A nanobody against a DUF3892 protein from Vibrio

Let us begin with a leucine. It sat on a helix of our target, a DUF3892 domain-containing protein from Vibrio, and the starting nanobody reached it with both its framework and its CDR3 loop. Everything you will hear, structures and outcomes alike, was predicted by a structural model and, however plausible, has not been checked by experiment.

Here is the target sequence, possibly one domain of the protein: MKVATCVKKDEKGNITNIGFNNNKMTVTYGVAMLMTENGETNLEISETKDGKRYLRQKGDESLSNNLDNLPICS

And here is the starting nanobody: QVQLQESGGGLVQAGGSLRLSCAASGSGFRFKAFGWYRQAPGKEREFVAGIDTGGGAVYADSVKGRFTISRDNAKNTVYLQMNSLKPEDTAVYYCAVVGDNPYYDTSDNDIGYIYWGQGTQVTVSS

Residues are numbered sequentially along each chain, not by an antibody scheme. Our leucine was the target's Leu34, on a helical face with Tyr29, Gly30, Met33, Met35, Glu37 and Asn38. Nearby strands supplied Thr28, Lys52, Arg53 and Tyr54. Every change was made in the binder, and each variant was built on the running best and compared with it.

The first variant was Ile111Phe, in CDR3. The isoleucine lay against the target's Tyr29 and Met33, and its backbone hydrogen-bonded to that of Arg53. The modelled interaction got stronger, and this became the running best. The phenylalanine's only steady partner here was Met33. A broad ring may cover this partly hydrophobic surface better, although the contacts alone did not account for the gain.

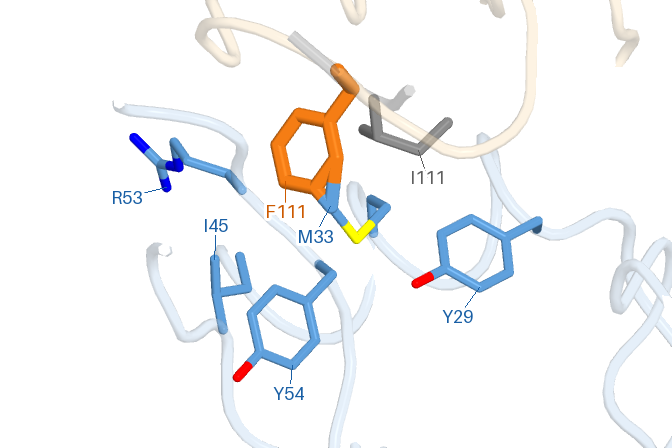
Ile111Phe, with the old side chain in gray, the new one in orange, and target residues including Tyr29, Met33 and Arg53 in blue. In every panel, a dashed line is a polar contact in that particular model; the discussion ignores those that don't recur across predictions.

Next came Lys32Arg in CDR1 with Tyr113Arg in CDR3. The lysine had no lasting contact with the target, and the tyrosine just grazed its Arg53. Predicted affinity increased, and both changes were kept. The arginines touched no more than their predecessors had, but elsewhere the binder's Phe47 reached the target's Leu34, its Asp61 formed a salt bridge with Lys2, and its Asp100 hydrogen-bonded to Thr28. Perhaps the pair helped the whole binder settle.

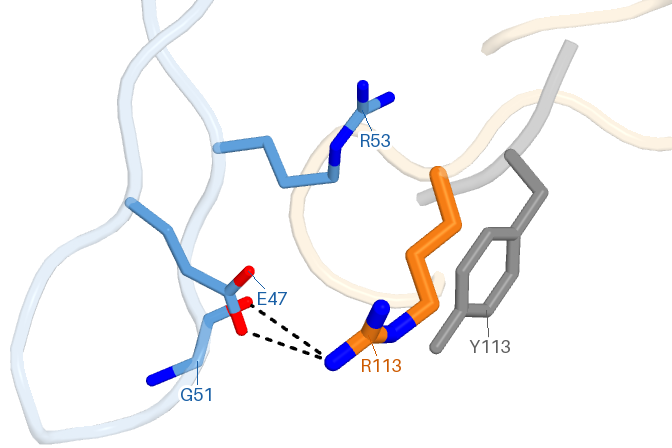
Tyr113Arg, with the target's Glu47, Gly51 and Arg53.

Then we have Gly35Ala, at the end of CDR1, where the glycine brushed the target's Leu34. The change was computed to be highly unfavorable. The model could no longer place the binder reliably. Alanine adds only a methyl group, so the likely lesson is that glycine left room that the leucine, or the binder's own fold, needed.

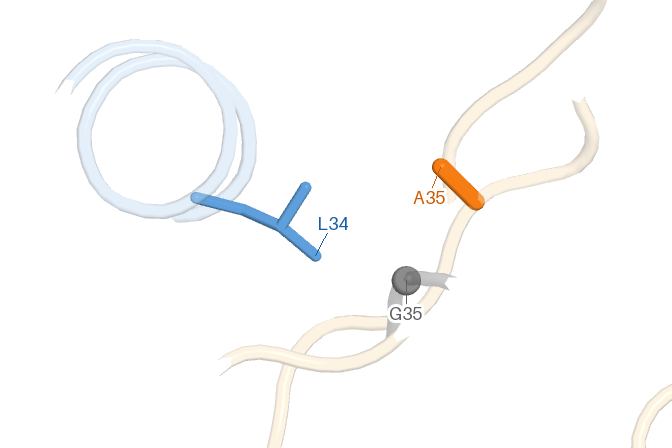
Gly35Ala, beside the target's Leu34.

Tyr103Thr replaced a CDR3 ring that lightly touched the target's Tyr29 and Asn65. Predicted affinity decreased. The threonine made no steady contact, and while the binder's Arg113 now rested on the target's Arg53, its Asp100 stopped leaning on Thr28. The ring may have been steadying the loop in a way a short side chain could not.

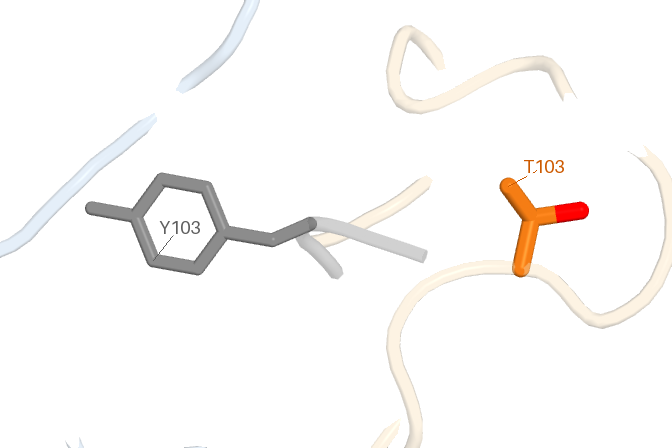
Tyr103Thr, with the old binder laid onto the new pose and no target residue close enough to be drawn.

Two CDR3 neighbors then changed together, Val98Thr and Gly99Trp. The valine sat against the target's Gly30 and Leu34, and the glycine skimmed Gly30. With this pair the modelled interaction grew stronger, giving a new running best. Threonine, close to valine in shape, kept the same partners, the tryptophan still only skimmed Gly30, and the binder's Asp100 lost one hydrogen bond to the Gly30 backbone. These contacts did not explain the gain, and neither change can claim it alone.

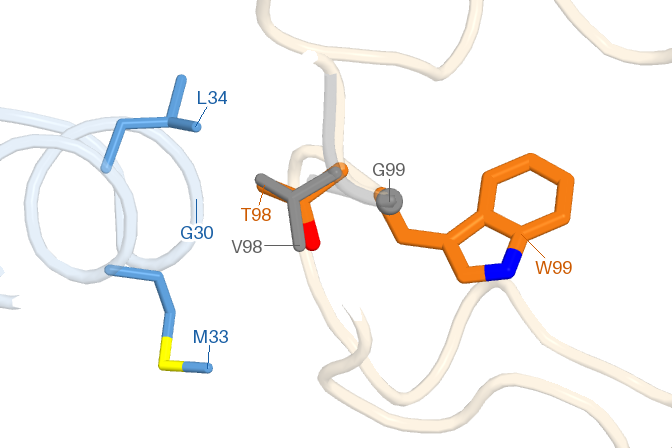
Val98Thr and Gly99Trp, near the target's Gly30, Met33 and Leu34.

The following variant combined Thr98Ala and Phe111Gln. The threonine touched the target's Gly30 and Leu34. The phenylalanine, in the running best, now lay against Lys52 and Tyr54, with a backbone hydrogen bond to Arg53. The pair was computed to be unfavorable. Alanine held only Leu34, and glutamine made glancing contact with Gly51, Lys52 and Arg53. The binder's Phe47 also left Leu34, and its Trp116 left Glu37. Less nonpolar surface at either position could have loosened the fit.

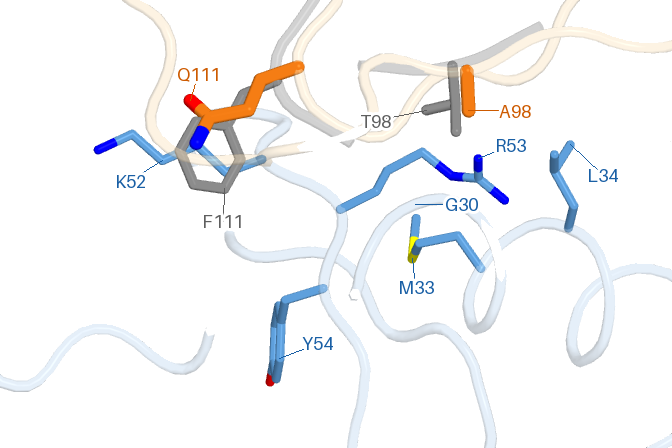
Thr98Ala and Phe111Gln, with the target's Gly30, Leu34, Lys52, Arg53 and Tyr54.

Arg113Tyr restored the original residue where the arginine was resting on the target's Arg53. Predicted affinity fell sharply. The tyrosine rested there too, and the binder's Val58 gained the target's Val27, but Phe47 lost Leu34, Phe111 lost Lys52 and Trp116 lost Glu37. Made alone, this change showed that Arg113 mattered in this design. Its charge may suit the target's nearby Glu47, though no salt bridge was seen.

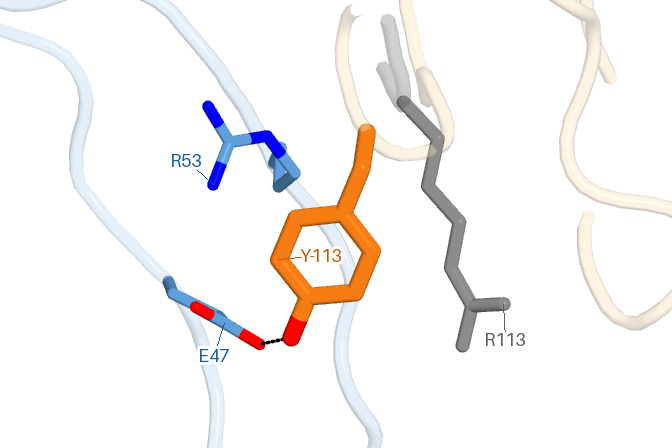
Arg113Tyr, with the target's Glu47 and Arg53.

Now consider Phe111Asp, which put a negative charge in place of the ring lying on the target's Lys52 and Tyr54. The modelled interaction got weaker. The backbone bond to Arg53 survived, but the side-chain contacts vanished and no salt bridge replaced them. This spot seemed to want a surface against the lysine's carbon chain and the tyrosine's ring more than an opposite charge.

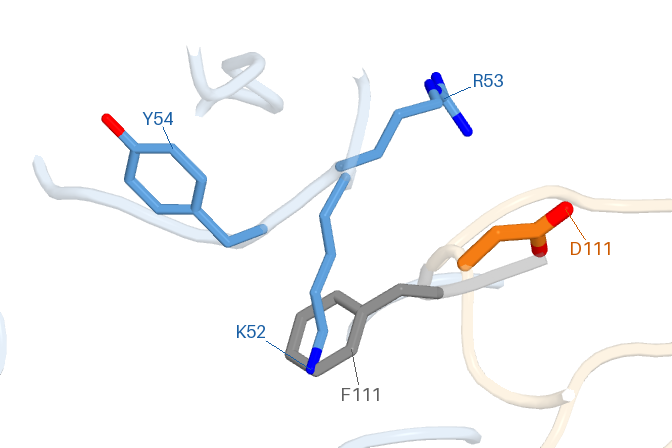
Phe111Asp, with the target's Lys52, Arg53 and Tyr54.

Tyr103Phe arrived with Asp108Gly, both in CDR3. The tyrosine by now sat against the target's Asn14, and the aspartate formed a salt bridge with Lys52. Predicted affinity was essentially unchanged, and the running best stood. Phenylalanine kept the Asn14 contact, the salt bridge disappeared, and the binder's Asn101 gained a hydrogen bond to the target's Ile15 backbone. Neither the hydroxyl nor the bridge looked essential, though gains and losses may have cancelled.

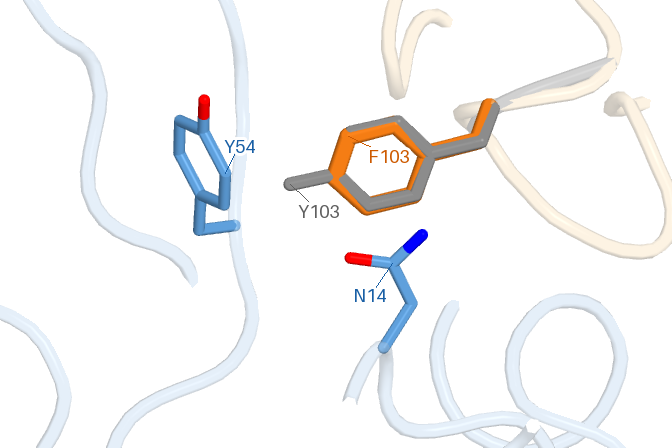
Tyr103Phe, with the target's Asn14 and Tyr54.

Gly35Ile was paired with Ile114Trp. The glycine was at the edge of the target's Leu34, while the CDR3 isoleucine pressed on both Leu34 and Glu37. The modelled interaction became much weaker, and no dependable arrangement of the complex emerged. Both changes added bulk around the same leucine. Since alanine at binder position 35 had been enough to do this, we cannot judge the tryptophan.

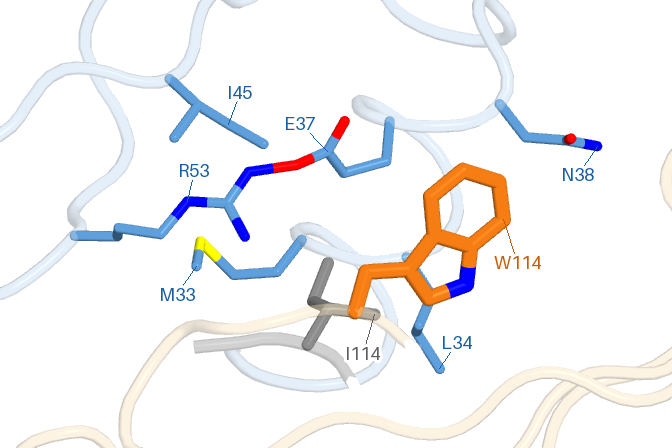
Ile114Trp, near the target's Met33, Leu34, Glu37 and Asn38.

Pro102Leu changed the CDR3 proline that lay on the target's Tyr29. This was computed to be unfavorable. Leucine touched the same tyrosine, so no lost partner explained it. Proline restricts the backbone, and it may have been holding the loop in a suitable shape.

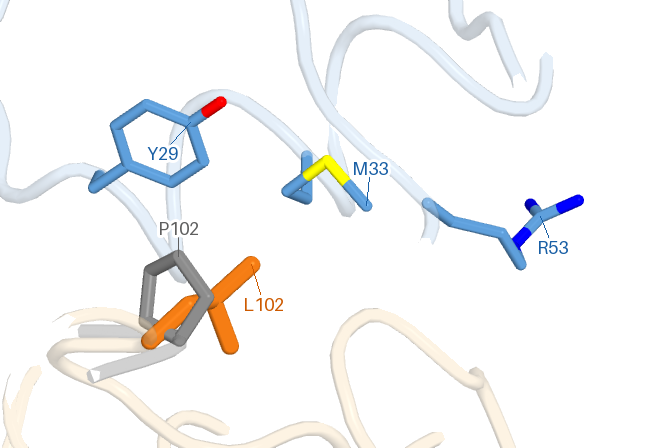
Pro102Leu, with the target's Tyr29, Met33 and Arg53.

Asp100Gly was then tried with Tyr103Phe. The CDR3 aspartate leaned on the target's Thr28 and hydrogen-bonded to it, while its backbone bonded to that of Gly30; the tyrosine touched Asn14. Predicted affinity decreased steeply. The backbone bond and the Asn14 contact remained, but the hold on Thr28 was gone. Tyr103Phe had been tolerated in another pairing, so suspicion fell on losing the aspartate, whose carboxylate is a natural partner for a threonine hydroxyl.

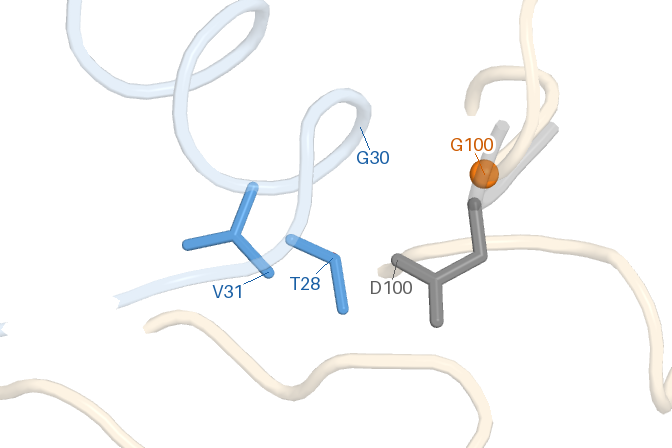
Asp100Gly, with the target's Thr28, Gly30 and Val31.

Another variant joined Ala33Met in CDR1 to Asn101Asp in CDR3. The alanine sat against the target's Gly30, and the asparagine grazed Ile15 and Thr16. Together they were computed to be strongly unfavorable, leaving the binder's placement uncertain. An alanine facing a glycine implies a close approach that methionine could obstruct, but the added charge might also have contributed.

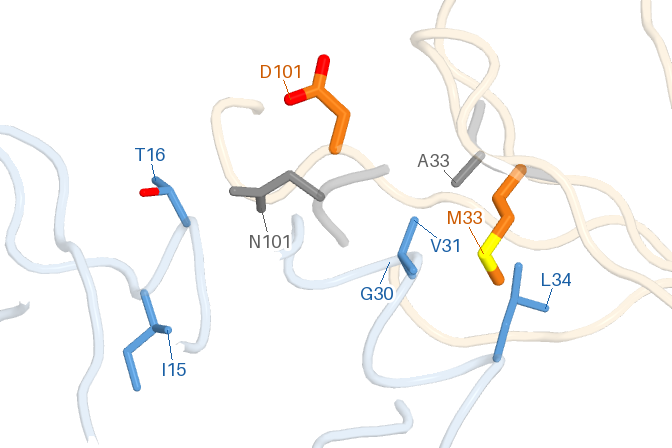
Ala33Met and Asn101Asp, with the target's Ile15, Thr16, Gly30 and Leu34.

Val97Ile and Pro102Ser altered two CDR3 residues, one brushing the target's Leu34 and the other lying on Tyr29. The modelled interaction weakened greatly. Isoleucine still brushed Leu34, but serine left Tyr29 for faint contact with Asp10 and Thr16. The binder's Tyr103 lost the target's Asn14, and the backbone-to-backbone bonds of Asp100 and Phe111 broke, although Asp100 bonded to Gly30 in another way and Ile114 gained Met33. That pattern suggested a loop shifting without its proline, with the isoleucine's share unknown.

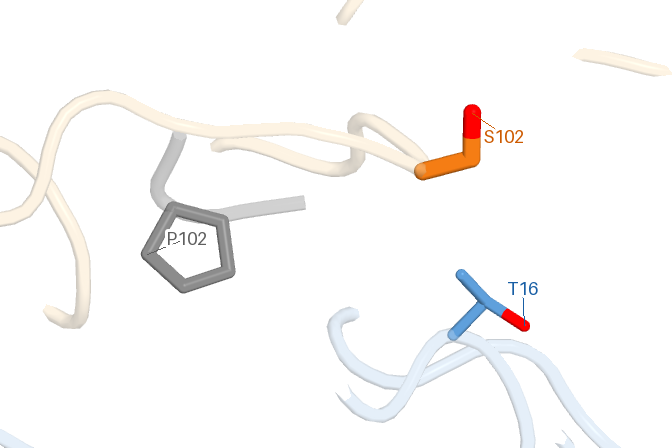
Pro102Ser near the target's Thr16, with the old binder laid onto the new pose.

Gly35Val and Pro102Trp revisited the glycine beside the target's Leu34 and the proline on its Tyr29. There was a large decrease in predicted affinity, and the model found no convincing fit. Each position had already resisted a single substitution, so crowding, a disturbed loop or both could have been responsible.

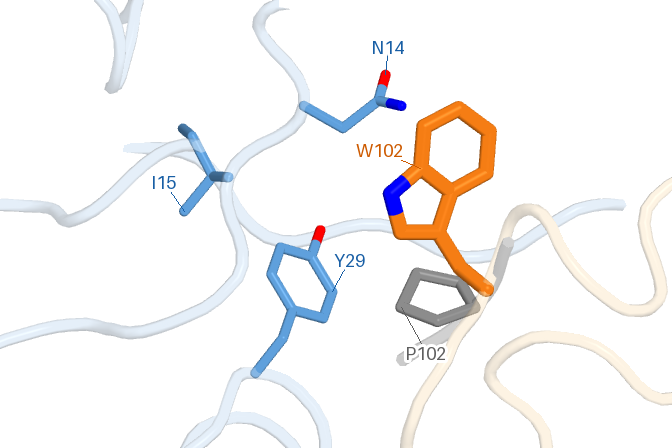
Pro102Trp, with the target's Asn14, Ile15 and Tyr29.

Asp52Leu took us to CDR2, where the aspartate nestled against the target's Thr28. The change proved very unfavorable in the computation, with no trustworthy position for the binder. The aspartate had shown no hydrogen bond to the target, but a bulkier, nonpolar side chain may have suited this spot beside a hydroxyl poorly, or unsettled CDR2 itself.

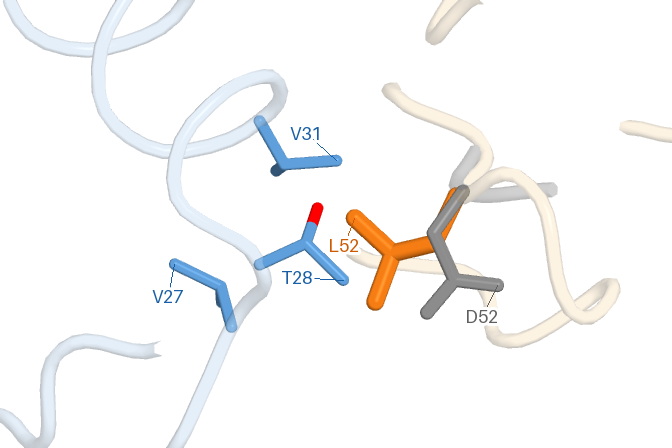
Asp52Leu, laid onto the earlier design's pose, with the target's Val27, Thr28 and Val31.

Phe34Tyr in CDR1 came with Asn101Thr in CDR3. The phenylalanine lightly touched the target's Leu34, and the asparagine did the same at Ile15 and Thr16. Predicted affinity went down. The tyrosine still only brushed Leu34, while the threonine bonded to the Thr16 backbone and lay against Tyr29. However, the binder's Pro102 lost Tyr29, its Tyr103 lost Asn14, and its Asp100 traded the backbone-to-backbone bond with Gly30 for a different one. The new contacts may have come at the neighbors' expense, though the added hydroxyl of Tyr34 could also have mattered.

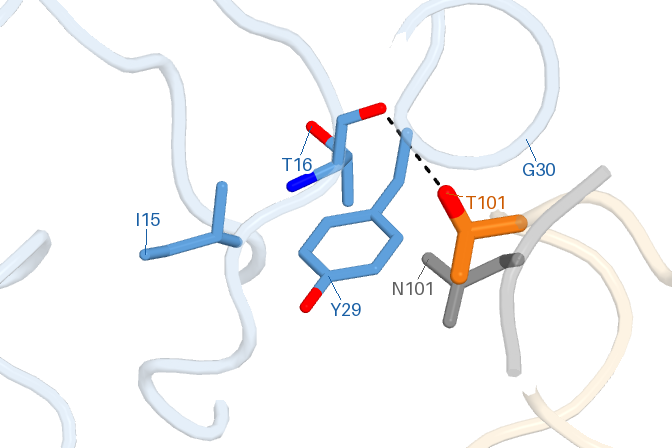
Asn101Thr, with the target's Ile15, Thr16, Tyr29 and Gly30.

Gly35Arg and Asp52Tyr replaced the glycine near the target's Leu34 and the aspartate against its Thr28. The modelled interaction was far weaker, and the complex could not be predicted with confidence. Both side chains grew considerably, which fitted the earlier signs that these positions had little room.

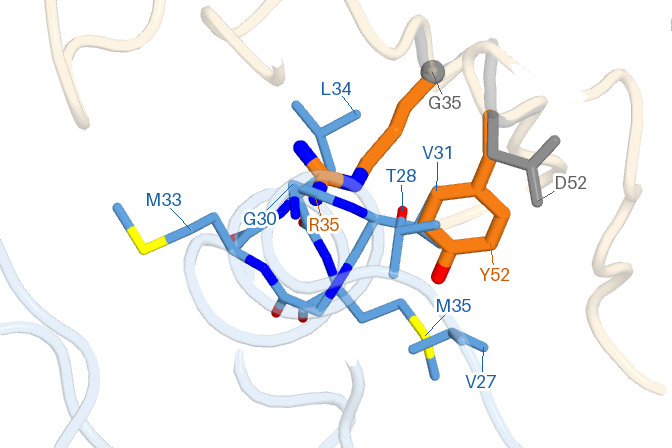
Gly35Arg and Asp52Tyr, laid onto the earlier design's pose, with target residues including Thr28, Val31, Leu34 and Met35.

Asp100Val was combined with Phe111Asp. The aspartate had held the target's Thr28 and Gly30, and the phenylalanine its Lys52, Arg53 and Tyr54. Predicted affinity dropped a long way, and no reliable binding geometry remained. Phe111Asp alone had done less harm, so the valine, which cannot hydrogen-bond through its side chain, probably deepened the loss.

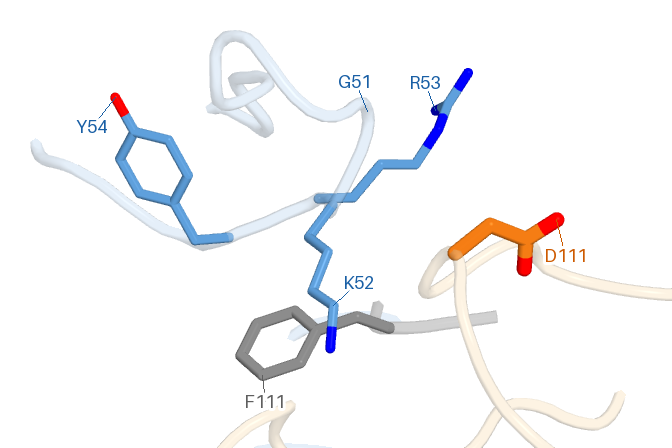
Phe111Asp, with the target's Gly51, Lys52, Arg53 and Tyr54.

The best design overall was therefore the one carrying Lys32Arg, Val98Thr, Gly99Trp, Ile111Phe and Tyr113Arg. Its predicted affinity was far higher than at the start, and its interface was modelled with confidence.

Here is its sequence: QVQLQESGGGLVQAGGSLRLSCAASGSGFRFRAFGWYRQAPGKEREFVAGIDTGGGAVYADSVKGRFTISRDNAKNTVYLQMNSLKPEDTAVYYCAVTWDNPYYDTSDNDFGRIYWGQGTQVTVSS

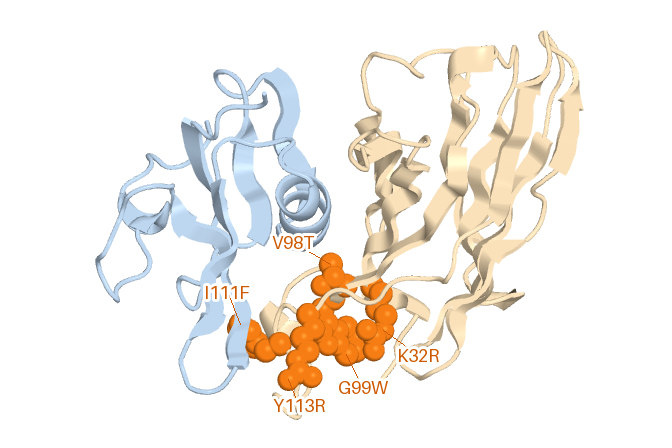
The whole final complex, with the target in pale blue, the binder in pale orange and the side chains that differ from the start as orange spheres.

So what did this target want? At its helix, the predictions favored a close, uncrowded fit. The binder's Tyr37, Phe47, Thr98 and Ile114 surrounded the target's Leu34, with Arg45 bonding to Asn38 and Trp116 resting on Glu37, although the framework residues were never varied. Binder position 35 was best left as glycine, and, on less direct evidence, position 33 as a small alanine facing Gly30. Around the target's Thr28, the predictions favored short, polar aspartates at binder positions 52 and 100.

Along CDR3, they favored a rigid proline at 102 against the target's Tyr29, an aromatic ring at 103 near Asn14, phenylalanine at 111 against Lys52 and Tyr54, and arginine at 113 beside Arg53. They counseled against any side chain at binder position 35, extra bulk at 52, giving up Asp100 or Pro102, and a small or polar substitute for the ring at 111, even one whose charge appeared to match the target.